# Side-chain replacements in a minibinder for a Hirschia gene transfer agent protein

An exposed β-sheet poses an awkward chemical problem when its aromatic and aliphatic side chains lie among charged ones. A binder must cover the nonpolar patches without leaving nearby polar groups stripped of water and unpaired. This was the situation on the target, a gene transfer agent protein from Hirschia (possibly one domain of it), which was paired with a 63-residue minibinder.

Target sequence: MSSSLLTGAERALQDAVLAALKEHSQIQEVFGSKPRILGDLGGAKPAYPYLVIGQHEVRPANASGVIIQDHVIDLQVMTRWGGRAGARDAVSLVQSILDDAALVLQGHNLVWCYVAFSDSLMLRDQQTFKSVVRIKARTTPLD

Starting binder sequence: MKEYSVKLKVYEPSTGEIYYFNIPYRVRDDDDGDDGDPSYFATAIKELLGLDPDDDLIIEKLN

The two are predicted to dock like this:
């Protein structure tokens, strides 16, 4: 495989995170039968609940000529109709899937991945909860 | 894993609203715990508040 076909670490990690969530057996119970697990928002607002990738920061952590990248990914979880408990349940499922996950990335190794924190806020409509789940990870290129 | 918490007072200039957060967070054992800086949490808080990354937010660490 030529280097021109390799996915950059940011895309590789995002694709792997989305795949892991979508493939998990319990995800459909919370996020729908075609689960609303999105890389970005399209034109139409998805039905609740949904998850979308928010900000993704990548910083070099190189040591002794070895390429190392440290990632911070924020996942946004939007819920309604279950109050804080419903938001907490959706977040807990996401955390259980991704904390210490052994994700397979195209063109990269995942050195480690963990949930740094999560938090939730009720929006001003007094119905919707927005949650953020922060994932931290380290990647290195394959070979 | 090391566990910490941060207490933040957050002022959103665009609305004049004040929010308080108490955020438990985790750091790897081989990490120096550099995540306690309020600026580290700013991106997540902007996302919670529905702000863009370049919107103004004033954050004060209370602990």
């Amino acid at each position: 495989m030529s280097s021109s076909l390799l996915t950059g670490a940011e895309r590789a990690l995002q694709d792997a995170v989305l795949a892991a969530l979508k493939e998990h057996s319990q995800i459909q119970e919370v996020f729908g039968s075609k689960p609303r697990i999105l890389g970005d928002l399209g034109g139409a607002k998805p039905a609740y609940p949904y998850l979308v990738i928010g900000q993704h920061e990548v910083r070099p952590a190189n040591a002794s000529g070895v390429i190392i990248q440290d990632h911070v990914i924020d996942l946004q979880v939007m819920t309604r109709w279950g109050g804080r408990a419903g938001a907490r349940d959706a977040v807990s499922l996401v955390q259980s899937i991704l904390d210490d996950a052994a994700l397979v990335l195209q063109g990269h190794n995942l050195v480690w991945c963990y949930v740094a924190f999560s938090d939730s806020l009720m929006l001003r409509d007094q119905q919707t909860f927005k949650s953020v789940v922060r994932i931290k990870a380290r990647t290195t290129p394959l070979d | 894993m090391k566990e910490y918490s941060v207490k933040l007072k957050v002022y959103e200039p665009s609305t004049g609203e004040i929010y308080y957060f108490n955020i438990p967070y985790r750091v790897r054992d081989d990490d120096d715990g550099d995540d306690g800086d309020p600026s580290y949490f700013a991106t997540a808080i902007k996302e919670l508040l529905g702000l863009d990354p370049d919107d103004d937010l004033i954050i004060e660490k209370l602990n």

In the starting model, the binder's second strand ran alongside the target's Val115 and Ala116, and the aspartate-rich loop that followed passed the target's Trp112, Tyr114 and Lys136. The binder's first helix lay across the sheet, reaching the target's Gln55, Phe117 and Val132. Each candidate was built from the current lead, meaning the best design so far, and compared with it. Every structure and binding outcome described here came from computation, with no experimental measurement.

## Helix positions 47 and 48

The first candidate carried L48Y, and computed binding went down sharply. The binder's Leu48 had nestled against target residues Asp119, Ser120, Ser131 and Val132, whereas tyrosine rested only on the target's Leu121. The rigid, hydroxyl-bearing ring probably could not occupy the same space. A new salt bridge from binder Glu12 to target Arg124 did not compensate.

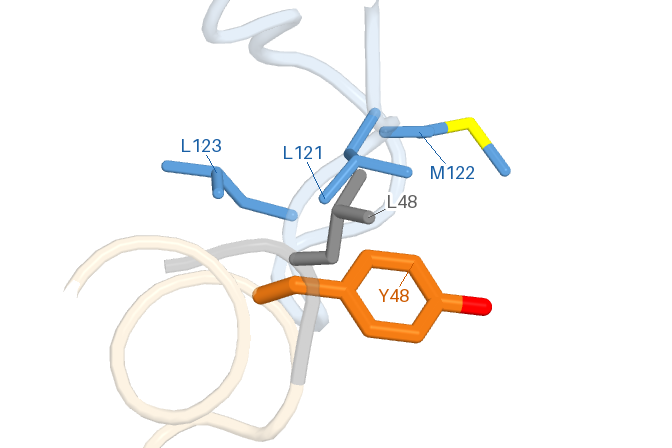
L48Y near target Leu121, Met122 and Leu123, with the old binder laid onto the new pose, the old side chain in gray, the new one in orange and target residues in blue. Dashes in these pictures mark polar contacts in a single prediction; the description keeps to bonds found in a majority of the models.

L48V was predicted to be severely damaging. Valine reached the target's Leu121 and Val132 but lost Asp119, Ser120 and Ser131, and the binder's Glu47 lost its hydrogen bond to target Gln76. Nonpolar character was apparently insufficient in a shorter, β-branched side chain, which also suits a helix less well.

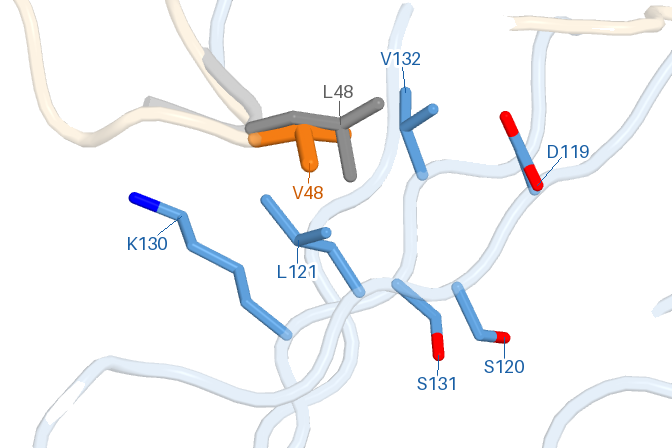
L48V among target residues Asp119, Ser120, Leu121, Ser131 and Val132.

With E47T and L48N together, predicted binding was greatly reduced. No reliable complex emerged, so new contacts could not be assigned. The pair removed both a glutamate that hydrogen-bonded to the target's Gln55 backbone and Gln76 and the leucine beside it, and their separate effects were unknown. The starting design remained the current lead.

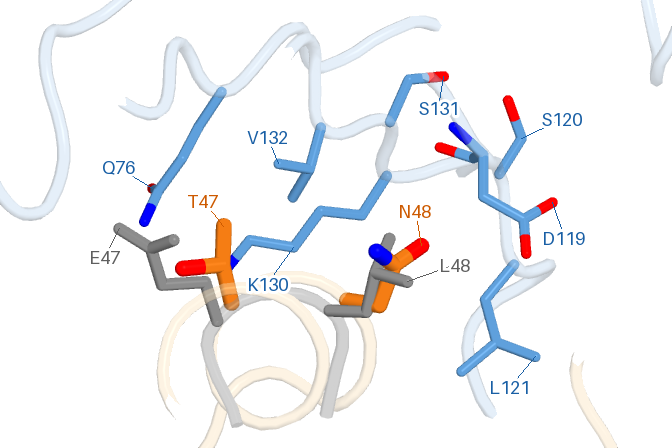
E47T and L48N laid onto the earlier design's pose, near target Gln76, Asp119, Lys130 and Val132.

## The junction of strand and loop

R28L was predicted to be advantageous, and this candidate became the current lead. Like the arginine before it, the binder's Leu28 lay against the target's Trp112 and Tyr114, but its backbone now also hydrogen-bonded to Tyr114. Binder Asp31 gained contact with Trp112 and a hydrogen bond to Tyr114, although it approached the like-charged target Asp70. A compact side chain may have let the loop settle more closely on the aromatic pair.

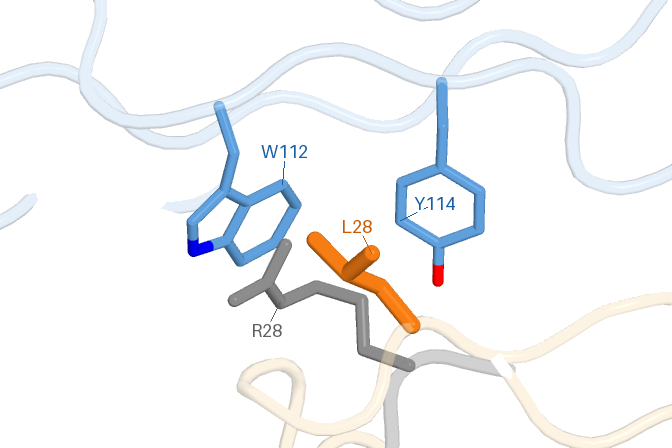
R28L beside target Trp112 and Tyr114.

Computed binding went down with V27T, at the end of the binder's second strand. Both valine and threonine only grazed the target's Tyr114. However, binder Leu28 lost its backbone hydrogen bond and binder Asp31 left the target's Trp112, suggesting that the added hydroxyl disturbed the loop indirectly.

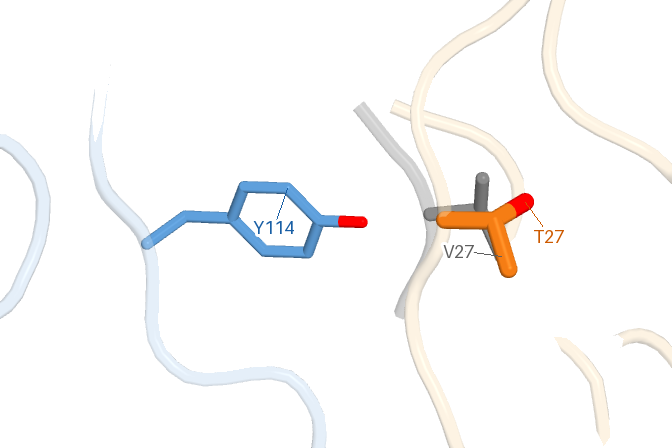
V27T near target Tyr114.

## The helix face and the acidic loop

The replacement E47I was predicted to be harmful. The binder's Glu47 had hydrogen-bonded to the backbone of target Gln55 and, through its own backbone, to target Lys130, while sitting close to the target's acidic Asp74. Isoleucine removed that repulsion and contacted the target's Asp74, Gln76, Lys130 and Val132, but made neither hydrogen bond. Binder Ala44 gained contacts, while binder Tyr40 left the target's Phe117. In this background the losses apparently outweighed the gains.

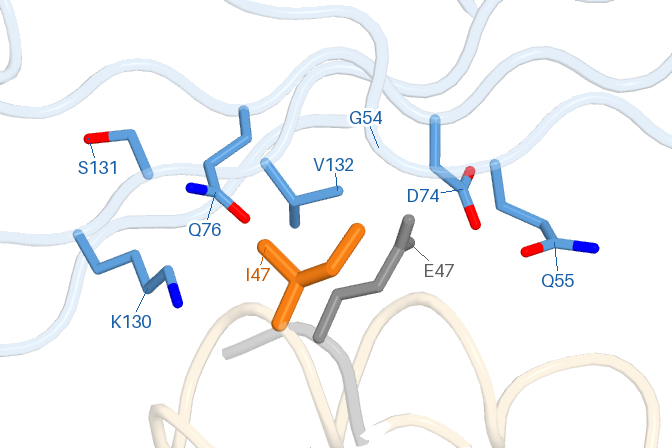
E47I among target residues Gln55, Asp74, Gln76, Lys130 and Val132.

Predicted binding was reduced when E47W was combined with L48F. The binder's Trp47 hydrogen-bonded to target Gln76 and reached target Met78, but gave up Gln55. Phe48 kept the leucine's partners and added the target's Leu121 and Lys130. Broader contact therefore brought no benefit. Two adjacent rings may have crowded the helix, though neither was tested alone.

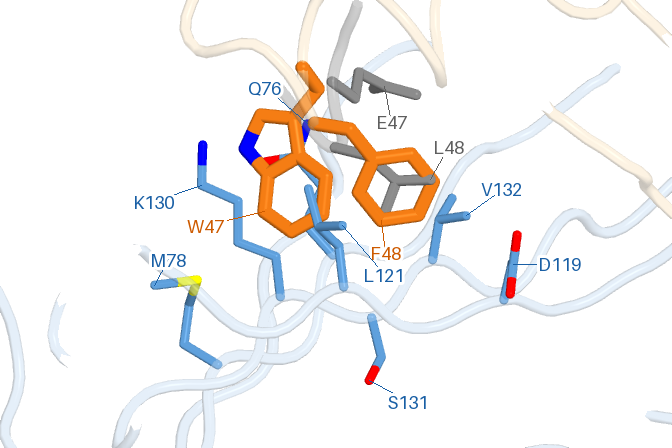
E47W and L48F near target Gln76, Met78, Leu121, Lys130 and Val132.

The loop replacements D31Y and G33Y sent computed binding steeply down. The modelled placement of the binder was too uncertain to interpret. In the current lead, Asp31 had formed a salt bridge with the target's Lys136 and a hydrogen bond with its Tyr114, while Gly33 scarcely met the target. Loss of the charge, loss of glycine's flexibility or the added bulk could each have contributed.

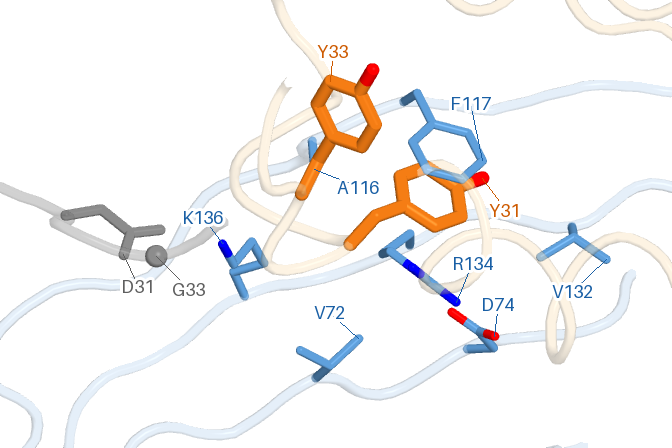
D31Y and G33Y laid onto the earlier design's pose, with target Asp74, Phe117, Arg134 and Lys136 drawn.

A44P left predicted binding essentially unchanged and was not carried forward. Proline kept the alanine's contact with the target's Phe117 and added one with its Arg134. Proline often disrupts helices, but its compact ring seemed to be accommodated this close to the start of the binder's helix.

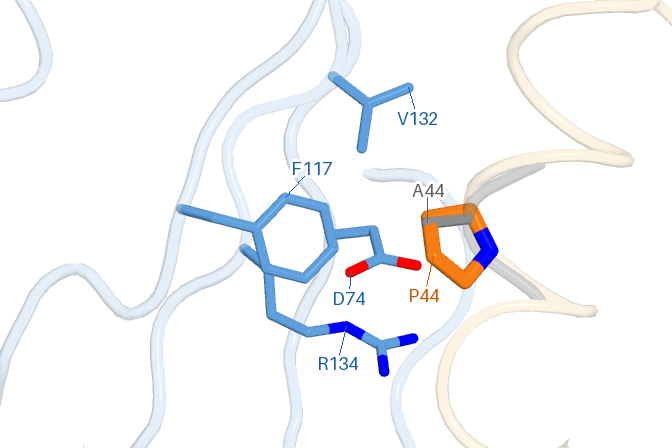
A44P near target Asp74, Phe117, Val132 and Arg134.

The pair L28K and L48M was predicted to be tolerated, with no gain over the current lead. The binder's Lys28 preserved the contacts with target Trp112 and Tyr114, including the backbone hydrogen bond, so a positive charge there was evidently compatible with this arrangement. Met48 exchanged the target's Ser131 for Leu121 and kept the other partners, plausibly because methionine is flexible and similar to leucine in volume.

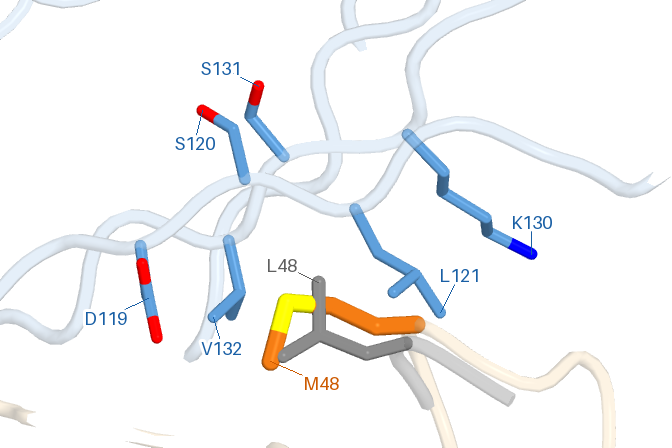
L48M among target residues Asp119, Ser120, Leu121, Ser131 and Val132.

## The binder's strands and neighbouring contacts

Y4F, in the binder's first strand, was predicted to be very harmful. Neither residue made a persistent contact with the target. Elsewhere, binder Tyr40 stopped packing against the target's Phe117 and Arg134, while binder Tyr25 and Arg26 gained contact with target Ala116. The hydroxyl may have helped to organize the binder's fold, but the contacts did not explain so large an effect.

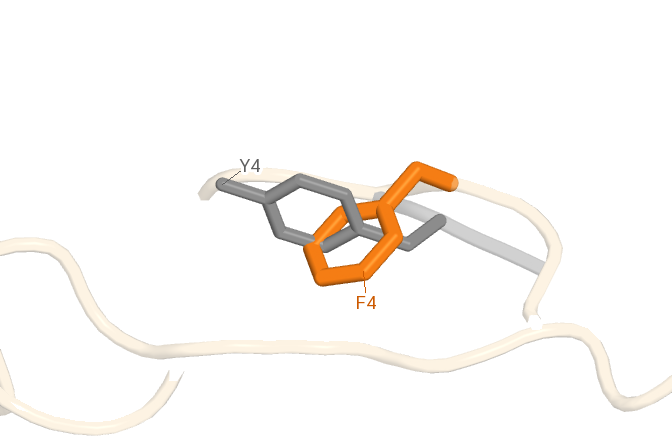
Y4F, with no target residue close enough to be drawn.

For the candidate bearing L28F and A44V, computed binding went down. The binder's Phe28 retained the leucine's interactions with target Trp112 and Tyr114, and Val44 added the target's Val132 to its contact with Phe117. Both replacements added bulk, but no lost contact accounted for the decline, and neither could be singled out.

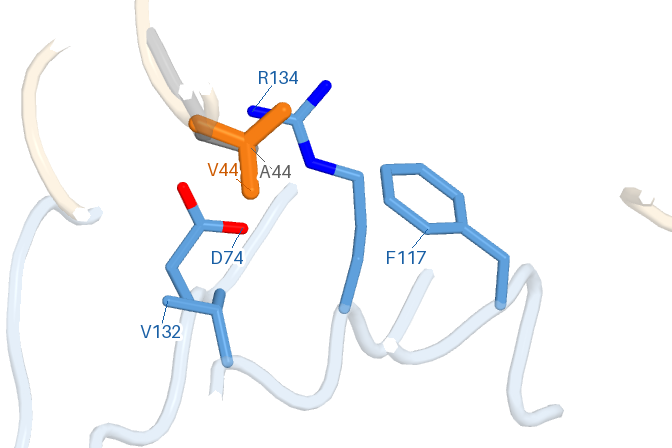
A44V near target Asp74, Phe117, Val132 and Arg134.

Y25I was predicted to be harmless but no better, and the current lead stood. Isoleucine covered the target's Phe117 as tyrosine had, suggesting that this strand position needed nonpolar surface more than an aromatic ring. Binder Thr43 gained a hydrogen bond to target Glu57, while binder Tyr40 lost its packing against target Arg134.

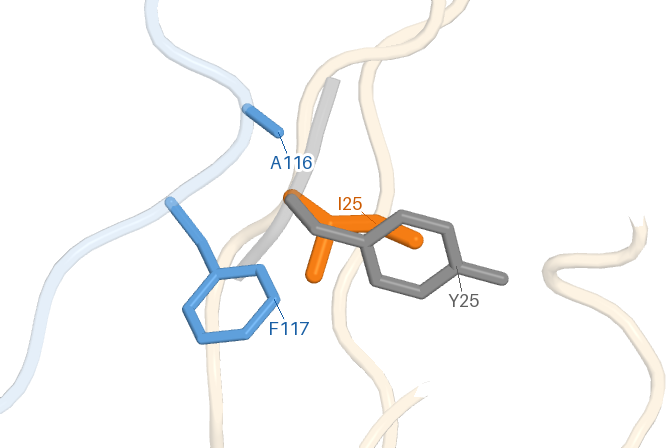
Y25I beside target Ala116 and Phe117.

With V6A and E47I together, predicted binding was improved, and this candidate became the current lead. Position 6, in the binder's first strand, had no lasting target contact before or after. Ile47 lay against the target's Gly54, Asp74, Gln76 and Val132, free of the glutamate's charge repulsion. Binder Ala44 gained a backbone hydrogen bond to Asp74 and contact with Val132, while binder Tyr40 lost its packing against target Arg134.

Unlike the candidate with E47I alone, this one kept the backbone hydrogen bond from position 47 to target Lys130 and kept Tyr40 on target Phe117. The two differed only by V6A, so the smaller side chain may have let the helix seat differently. V6A was not tested by itself.

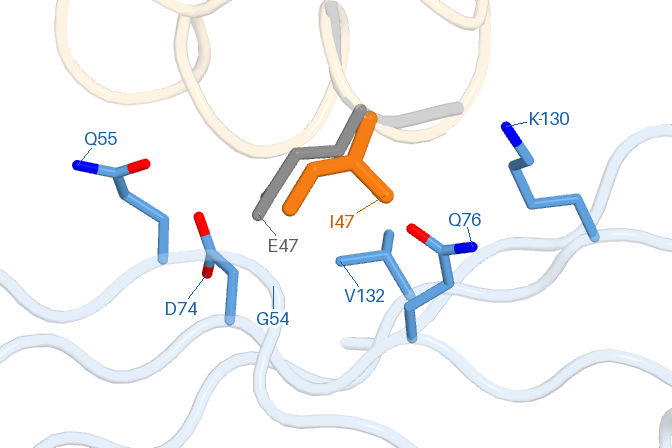
E47I among target residues Gly54, Asp74, Gln76, Lys130 and Val132.

## Loop and helix near the target's charged residues

Computed binding held level with G33E, which was not retained. Glycine had only brushed the target's Arg59, whereas glutamate formed a salt bridge with its Lys136. That lysine already paired with binder Asp31, so another acidic partner probably added little.

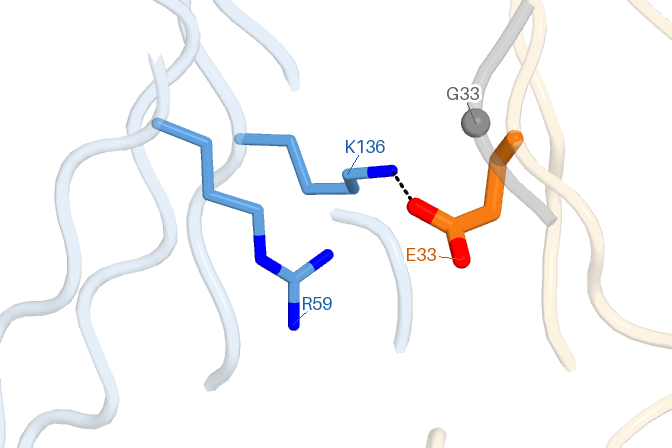
G33E near target Arg59 and Lys136.

T43P was predicted to be tolerated, leaving the current lead in place. The binder's Thr43 had rested on target Gln55 and hydrogen-bonded to target Asp74 and Arg134, whereas proline made only glancing contact. Those hydrogen bonds may have been worth little more than the bonds to water that they displaced.

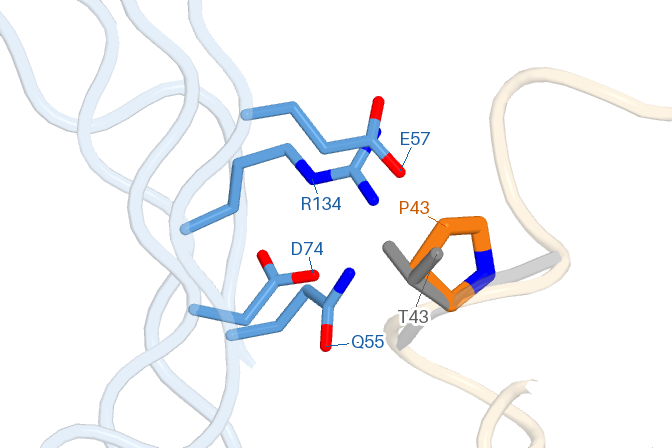
T43P near target Gln55, Glu57, Asp74 and Arg134.

When A44P was tried in the Ala6 and Ile47 background, predicted binding was again about unchanged. Proline packed against the target's Asp74, Phe117, Val132 and Arg134 but, lacking an amide hydrogen, lost the backbone hydrogen bond to Asp74. Binder Tyr40 regained its packing on Arg134 and binder Ile47 left Asp74. The changes seemed to cancel, and alanine was kept.

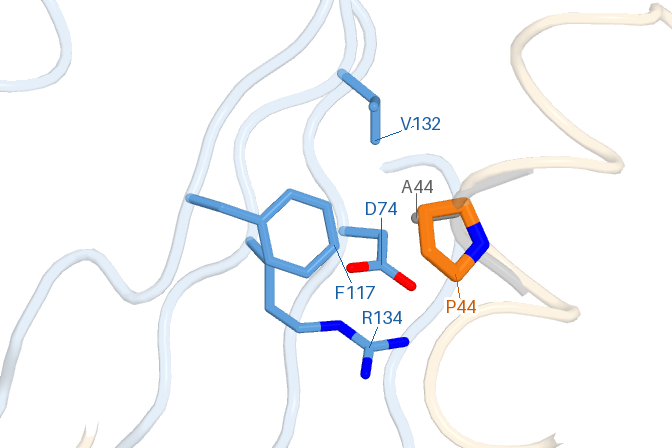
A44P among target residues Asp74, Phe117, Val132 and Arg134.

L28I was predicted to be harmless, without displacing the current lead. Isoleucine still covered the target's Trp112 and Tyr114, although the backbone hydrogen bond was lost, as was the contact of binder Met1 with Tyr114. That hydrogen bond thus appeared dispensable here and may not have explained the earlier gain from R28L.

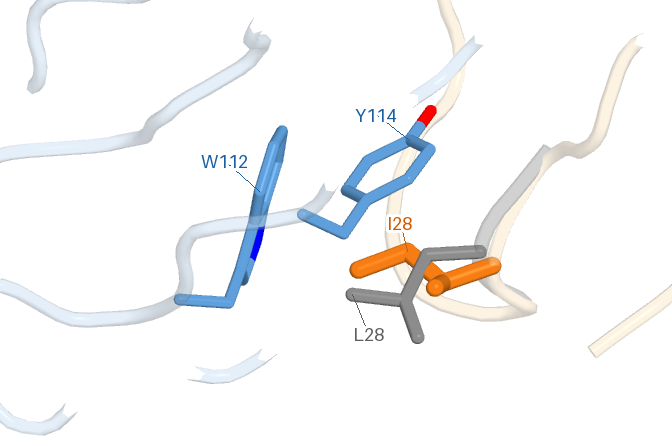
L28I beside target Trp112 and Tyr114.

With L48A, computed binding went down drastically. The binder's Leu48 had spanned target residues Asp119, Ser120, Leu121, Ser131 and Val132, and the alanine candidate yielded no dependable bound arrangement. A methyl group was presumably too small to anchor this part of the helix.

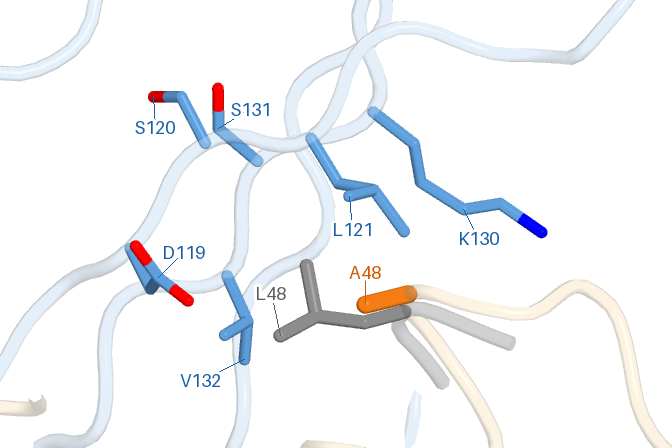
L48A near target Asp119, Ser120, Leu121, Ser131 and Val132.

## The resulting interface

The best design overall carried V6A, R28L and E47I. Its interface was confidently modelled, and its predicted binding was improved over that of the starting design.

Final binder sequence: MKEYSAKLKVYEPSTGEIYYFNIPYRVLDDDDGDDGDPSYFATAIKILLGLDPDDDLIIEKLN

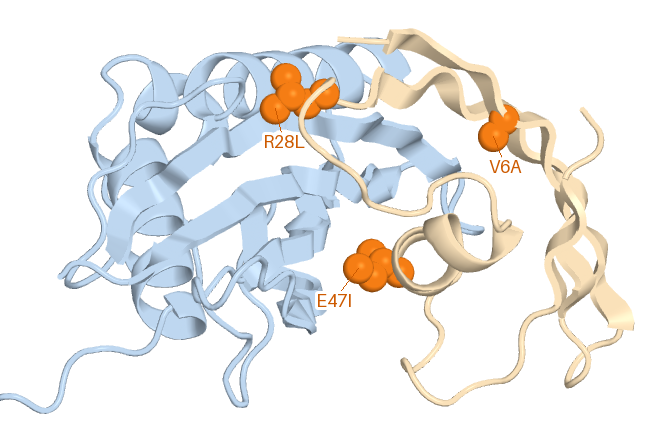
The whole final complex, with the target in pale blue, the binder in pale orange and the side chains that differ from the start as orange spheres.

The predictions favored a medium-sized, nonpolar side chain at binder position 48, against the target's Asp119 to Leu121, Ser131 and Val132. Leucine served, and methionine was tolerated in a double replacement, whereas alanine, valine and tyrosine were strongly disfavored. At position 47, beside the target's Asp74 and Gln76, isoleucine was favored over glutamate only when accompanied by Ala6.

The target's Phe117 was covered by binder Ile23, Tyr25, Tyr40, Phe41 and Ala44, with isoleucine acceptable at 25 and proline at 44. Binder Arg26, never varied, paired with the backbone of target Ala116 and formed a salt bridge with target Asp99. Over the target's Trp112 and Tyr114, the predictions favored leucine or isoleucine at position 28, with lysine tolerated in a pair. In the loop, binder Asp31 and Asp32 met the target's Lys136 and Arg138, respectively.

The predictions argued against paired bulky replacements in the helix or loop, and gave no reward for an extra salt bridge to target Lys136. They also favored keeping binder Tyr4 and Val27, where seemingly mild replacements reduced computed binding despite little or no direct contact with the target.